Interviewer: The target is a lipocalin-like domain-containing protein from Bacteroides: MIACSNNQNMLVGKWKLVNTSSPQRMNKSLEKGLIWEFNEDNTYTSSSFEGVNSQGGWRAEGSILYMTDAGIADKDNTVGEMEMIKLTEDNLTVRISNGHDWIDLMFQKMIE

The starting design is an antibody Fv: VH: EVTLKESGPALVKPTQTLTLTCTFSGFTPADIFGTFGWIRQPPGKALEWLANIDYEEDKYYNPSLKNRLTISKDTSKNQVVLTMTNMDPVDTATYYCAREDVLPETVWGQGTMVTVSS VL: DIQMTQSPSSLSASVGDRVTITCLASEDIDDFLAWYQQKPGKAPKLLIYAADRLQSGVPSRFSGSGSGTDYTLTISSLQPEDFATYYCQQYDSDLWTFGGGTKVEIK

The two are predicted to dock like this:
Amino acid sequence: MIACSNNQNMLVGKWKLVNTSSPQRMNKSLEKGLIWEFNEDNTYTSSSFEGVNSQGGWRAEGSILYMTDAGIADKDNTVGEMEMIKLTEDNLTVRISNGHDWIDLMFQKMIE
Amino acid sequence: EVTLKESGPALVKPTQTLTLTCTFSGFTPADIFGTFGWIRQPPGKALEWLANIDYEEDKYYNPSLKNRLTISKDTSKNQVVLTMTNMDPVDTATYYCAREDVLPETVWGQGTMVTVSS
Amino acid sequence: DIQMTQSPSSLSASVGDRVTITCLASEDIDDFLAWYQQKPGKAPKLLIYAADRLQSGVPSRFSGSGSGTDYTLTISSLQPEDFATYYCQQYDSDLWTFGGGTKVEIK
């Protein structure tokens, strides 16, 4: 089994943000119940209890999660890269970084 | 690459409503958590913030213009829209869309010049 | 809301000069302060974020300092391309505010 294929299968589903390394900047997302849904067709949605916030494409390669917006027609576009610090059947932690600063987002898989 | 592009009329008559659209393309993970803002700059004058909409769609307005402004986001079209009512010649300015992400970096559009005259 | 008082409103300097620009916030903004450079006809360009963090691609002659309510942008050795207008911006609150700008002109 290829590691990329296993990580993609494990990521498929709905994930709720439950914690972050920077609650001051992410408090609204925690309060409004930020959810990422990764679909088998490599599309994702980002939503909250108020509705869908954004959508686009995703894929995983090794420990890197790639996400793009829905308006990208060309796969050569620069995609967002986040390091998956933790990925289990129930838990996902991603790190967003610009080389100087970072923030960790901790998601828990939803059974719905 | 992440880009923002403003669109709307170059000329508006006094009392009309201005509608500006910011279309965003390109993507980073930080952009999922971004706040979009509108800023204007009259010719030769300072930057003036108008409105923000964050990734949770909470909306914030410059208090001096609050009754004239409406901001919204359409995630299905990757657009942020600003509406400003009762335009006046003093509202002649370059209007910019800008985006701040969760790692407090910003990206600005090129701006669009809006002239308000008869 | 948080008001930003930027000074001076303009200054004249020669290539090679050290230039300082200050911003005073009406309340503590906890280092959530950005500095922008703007040339005529162009959108503002981010120089410094989080009070003292240099944006990628910005020359090291630019630096930011300060805390609380008092913040400073320094250009250690002014270059010909640095003649521009500079703005500070607070983003500690959901209501962004900008300083009035500082025009740096050639002497």

Where do they meet?

Designer: Heavy F33 sits in a hydrophobic patch around target W36. The heavy CDR-H2 and CDR-H3 loops meet a helical stretch bearing target R25, K28 and K32, and the light chain reaches target D101 in a loop. Numbering is sequential along each chain. All structures and outcomes here are computed, not measured.

Interviewer: What happens to binding with heavy F33Y?

Designer: Predicted binding decreases. The phenylalanine nestles among target M26, L34, W36, I96 and L105. A hydroxyl may be unwelcome in such oily surroundings, but the tyrosine cannot be placed reliably, so that is conjecture.

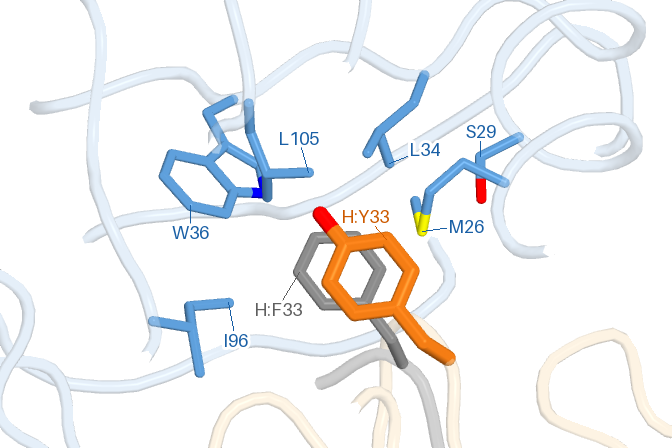
Heavy F33Y, with the old side chain gray, the new one orange, and target residues including M26, L34 and W36 blue. In every panel, a dashed line is a polar contact in that particular model; the text goes by what most predictions agree on, which may be fewer bonds.

Interviewer: Summarise the consequence of heavy A30L.

Designer: Unaltered binding, as modelled. Alanine grazes target I96 and leucine rests against it, but the added contact brings no evident benefit.

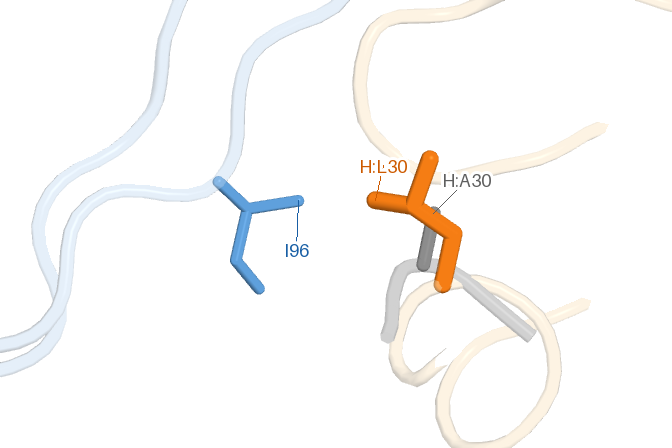
Heavy A30L beside target I96.

Interviewer: Any binding penalty from light F32N?

Designer: None predicted, and no bonus either. The ring lies against target R25, which asparagine hardly reaches, and heavy L103 also loses contact with target S97. Both contacts seem dispensable.

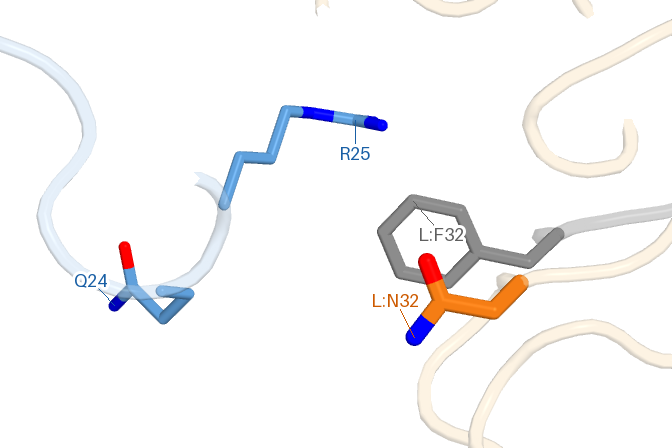
Light F32N with target Q24 and R25.

Interviewer: Is the heavy F33W variant worse at binding than the incumbent?

Designer: No, they are predicted to be comparable. Tryptophan keeps the same hydrophobic partners and adds a hydrogen bond to target S29, while heavy Y55 loses its own bond there and heavy I32 leaves target M67. Since a larger ring fits, tyrosine's trouble is probably not size.

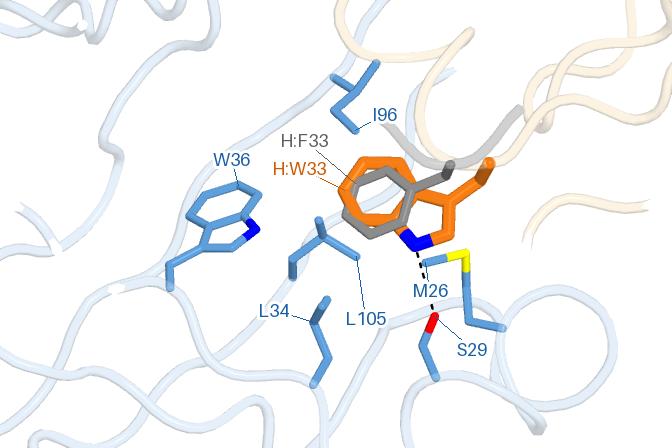
Heavy F33W among target M26, S29, L34, W36, I96 and L105.

Interviewer: Is light D94S expected to keep, gain or lose binding?

Designer: It is expected to keep it. Aspartate forms a salt bridge with target K28, whereas serine makes no lasting contact. Heavy D54 and D58 also pair with that lysine, which may cover the loss.

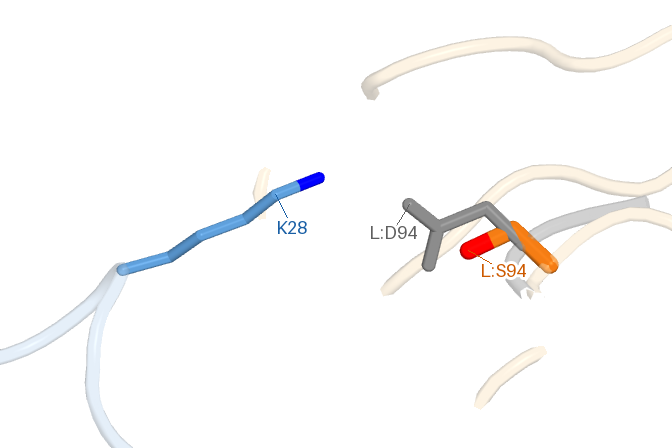
Light D94S near target K28.

Interviewer: Is the heavy D101L variant a weaker or stronger partner?

Designer: Neither, by prediction. Both side chains merely brush target R25, so exchanging an acid for a hydrocarbon seems to change little at the interface.

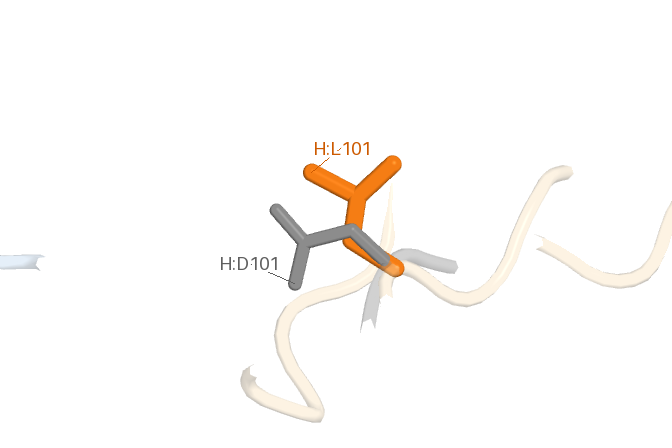
Heavy D101L, with no target residue near enough to draw.

Interviewer: What happens with light F32W?

Designer: Computed binding stays put. Tryptophan leans on target R25 as phenylalanine does. With asparagine also tolerated, this position appears fairly indifferent to size and aromatic character.

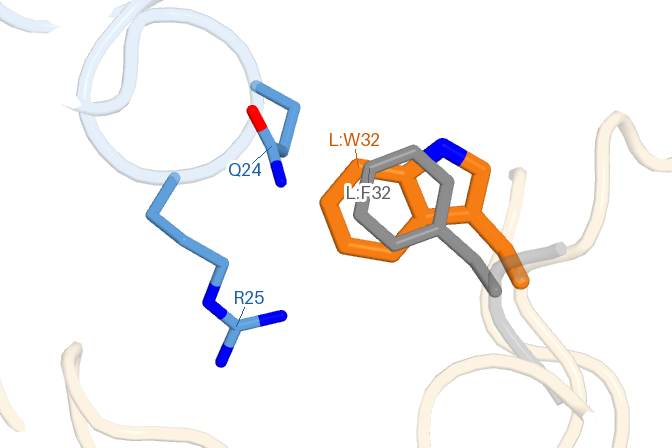
Light F32W with target Q24 and R25, the old binder overlaid on the new pose.

Interviewer: Sum up the effect of heavy Y55S.

Designer: Predicted binding is about unchanged. Tyrosine's hydrogen bond to target S29 disappears, and the short serine only skims target N53. That bond apparently contributes little here.

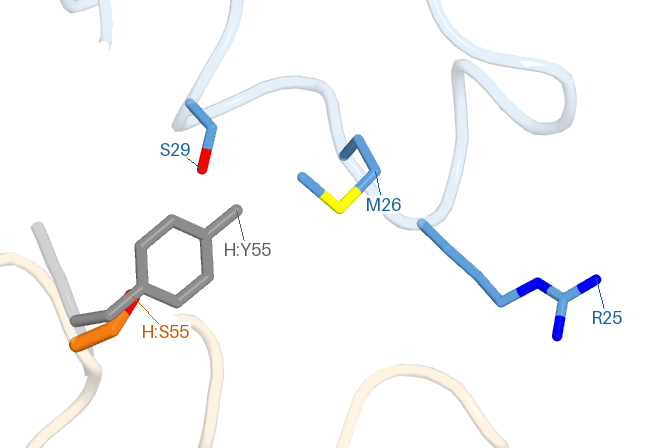
Heavy Y55S with target R25, M26 and S29.

Interviewer: Does heavy D54R carry a penalty?

Designer: Neither penalty nor bonus is predicted. The salt bridge to target K28 gives way to arginine lying against that lysine. Its flexible chain may hold the like charges apart. The starting design remains the incumbent.

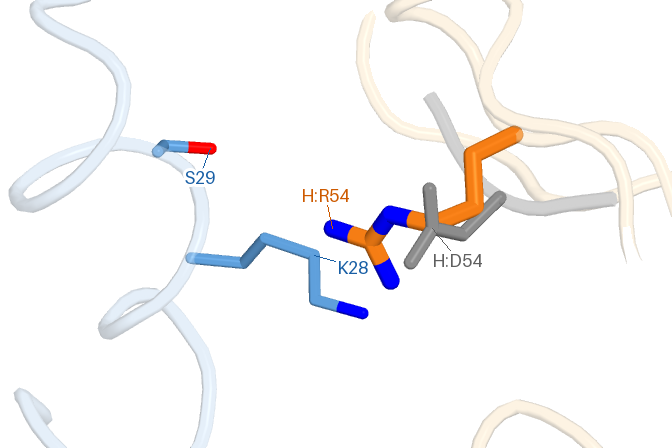
Heavy D54R beside target K28 and S29.

Interviewer: Is the heavy P29A variant worse than the incumbent?

Designer: No, it is predicted to bind better and becomes the incumbent. Proline and alanine both sit against target G80, E81, M82 and I96, so the contacts don't explain the gain. Removing proline's backbone constraint may let CDR-H1 settle more comfortably.

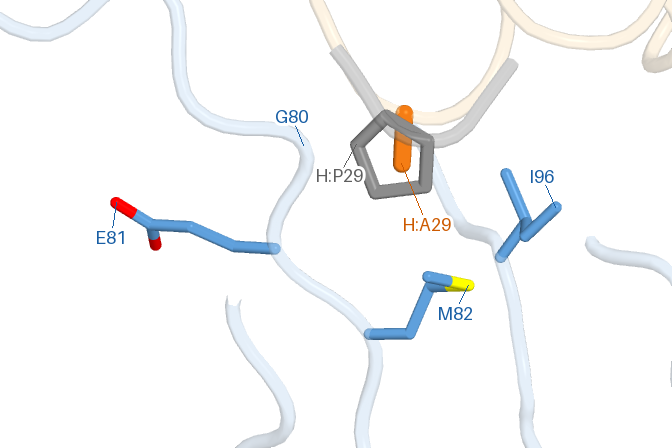
Heavy P29A against target G80, E81, M82 and I96.

Interviewer: Should heavy E56Y keep, gain or lose binding?

Designer: A large gain is predicted, and the mutation is carried forward. In the incumbent, this CDR-H2 glutamate only grazes target S29, K32, S48 and N53. Tyrosine presses against them and target K28, and hydrogen-bonds to S29. Its broad ring plausibly fills space that glutamate leaves open.

Neighbouring heavy Y55 trades its bond to target S29 for bonds to S46 and S54 and contact with N53, which may also help. The gain comes despite heavy A29 leaving target G80 and light D94 losing its salt bridge.

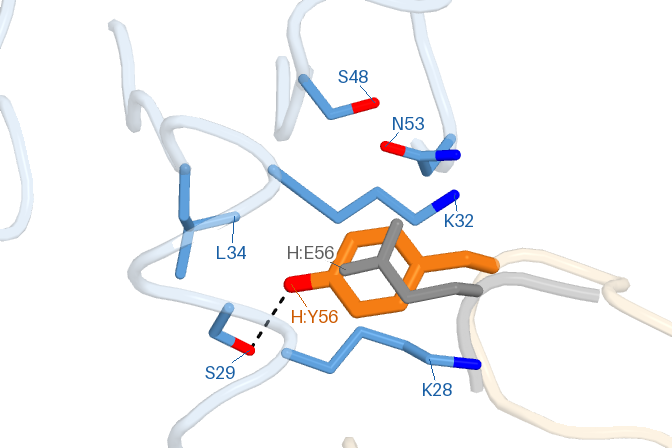
Heavy E56Y among target K28, S29, K32, S48 and N53.

Interviewer: Does heavy D54E make a weaker or stronger partner?

Designer: Apparently neither, as modelled. The longer acid preserves the salt bridge to target K28, and a few changes in packing elsewhere bring no net advantage.

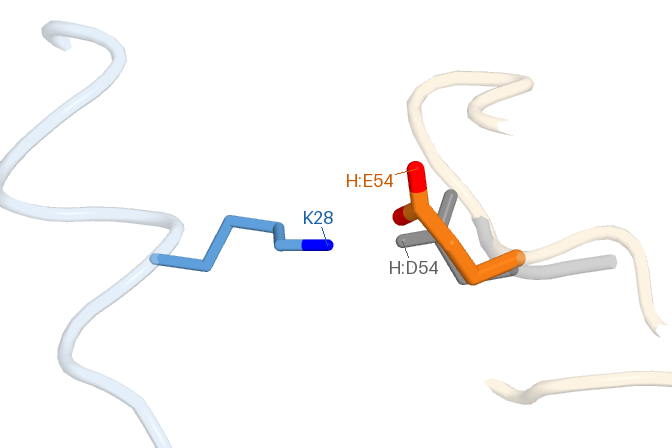
Heavy D54E beside target K28.

Interviewer: What happens to binding with heavy D54Y?

Designer: It is predicted to fall sharply. Tyrosine gives up the bridge to target K28 and rests on S29, and the pose shifts. Despite new contacts elsewhere, heavy F33 loses target M26, and heavy Y55 loses its contact with target N53 and its bond to S54. Arginine is tolerated here, albeit before heavy Y56 is present, so the rigid ring seems a likelier cause than lost charge alone.

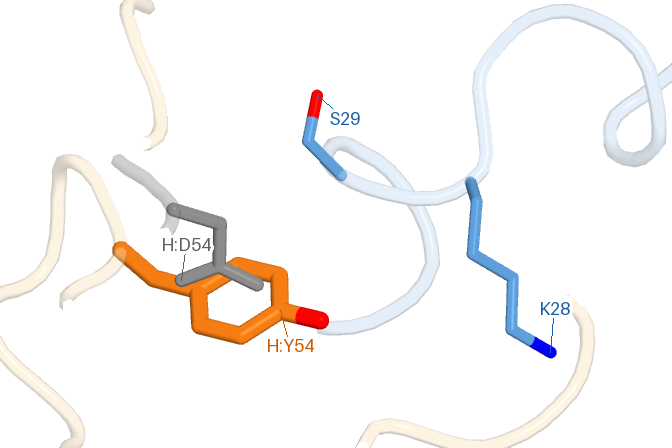
Heavy D54Y with target K28 and S29.

Interviewer: Summarise the consequence of heavy I32M.

Designer: Enhanced binding is predicted, making this variant the incumbent. By this stage the isoleucine only brushes target M82, while methionine settles against target M67. A longer, unbranched chain probably reaches that hydrophobic strand residue more easily. Heavy A29 also regains target G80, and light D92 gains a hydrogen bond to target Q24.

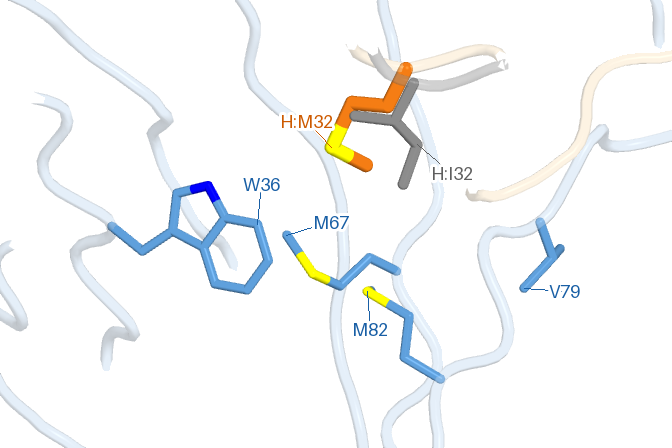
Heavy I32M among target W36, M67, V79 and M82.

Interviewer: Any penalty from light Y49R?

Designer: None computed, and no bonus, so tyrosine stays. This framework position exchanges a hydrogen bond to target D101 for a salt bridge, while light D92 loses its bond to target Q24. Light R53 already pairs with target D101, so another positive charge may add little.

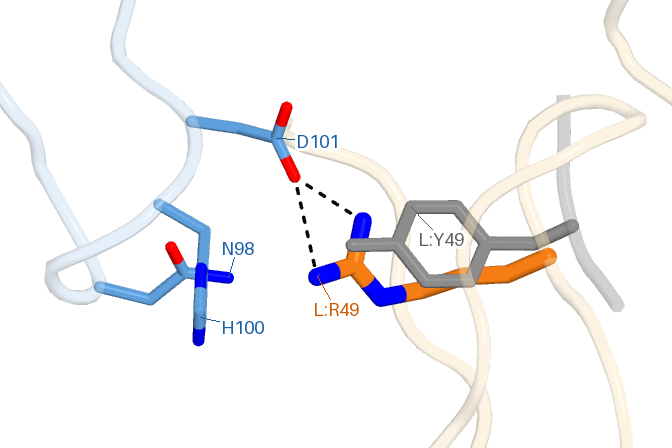
Light Y49R with target N98, H100 and D101.

Interviewer: Is the heavy D58N variant worse than the incumbent?

Designer: Yes, predicted binding is worse, so aspartate stays. It bridges target K28 and K32, which neutral asparagine scarcely contacts. The charge appears worth having even with target E50 nearby. Heavy Y56 also loses target S48 and light D92 its bond to target Q24, and a restored bridge from light D94 to target K28 does not compensate.

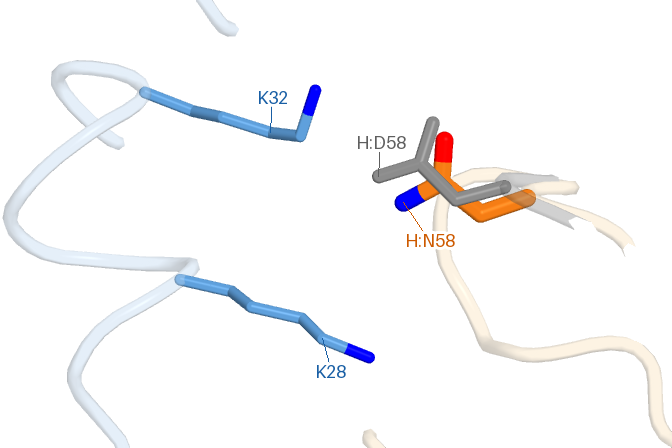
Heavy D58N with target K28 and K32.

Interviewer: Which design is best overall?

Designer: The one carrying heavy P29A, E56Y and I32M. It is predicted to bind far better than the start, with a confidently modelled interface: VH: EVTLKESGPALVKPTQTLTLTCTFSGFTAADMFGTFGWIRQPPGKALEWLANIDYYEDKYYNPSLKNRLTISKDTSKNQVVLTMTNMDPVDTATYYCAREDVLPETVWGQGTMVTVSS VL: DIQMTQSPSSLSASVGDRVTITCLASEDIDDFLAWYQQKPGKAPKLLIYAADRLQSGVPSRFSGSGSGTDYTLTISSLQPEDFATYYCQQYDSDLWTFGGGTKVEIK

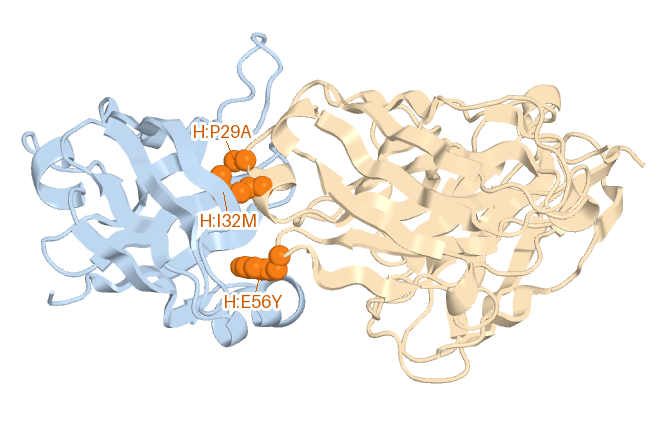
The final complex, with the target pale blue, the binder pale orange and side chains that differ from the start as orange spheres.

Interviewer: What does this target want from a binder?

Designer: The predictions favor a hydrophobic CDR-H1: alanine over proline at heavy 29, methionine at heavy 32 to reach target M67, and phenylalanine or tryptophan at heavy 33 beside target W36. In CDR-H2, they favor tyrosine at heavy 56, covering the surface around target S29, and an acid at heavy 58 for target K28 and K32.

Heavy E100 pairs with target R25, heavy L103 lies along target I96 to W102, and light R53 pairs with target D101, though no variant tests their worth. Heavy 30 and 101 and light 32, 49 and 94 tolerate the mutations tried without benefit. So does heavy 55, but only its earlier arrangement is tested.

The predictions argue against tyrosine at heavy 33 or 54, and against replacing the acid at heavy 58 with its neutral amide.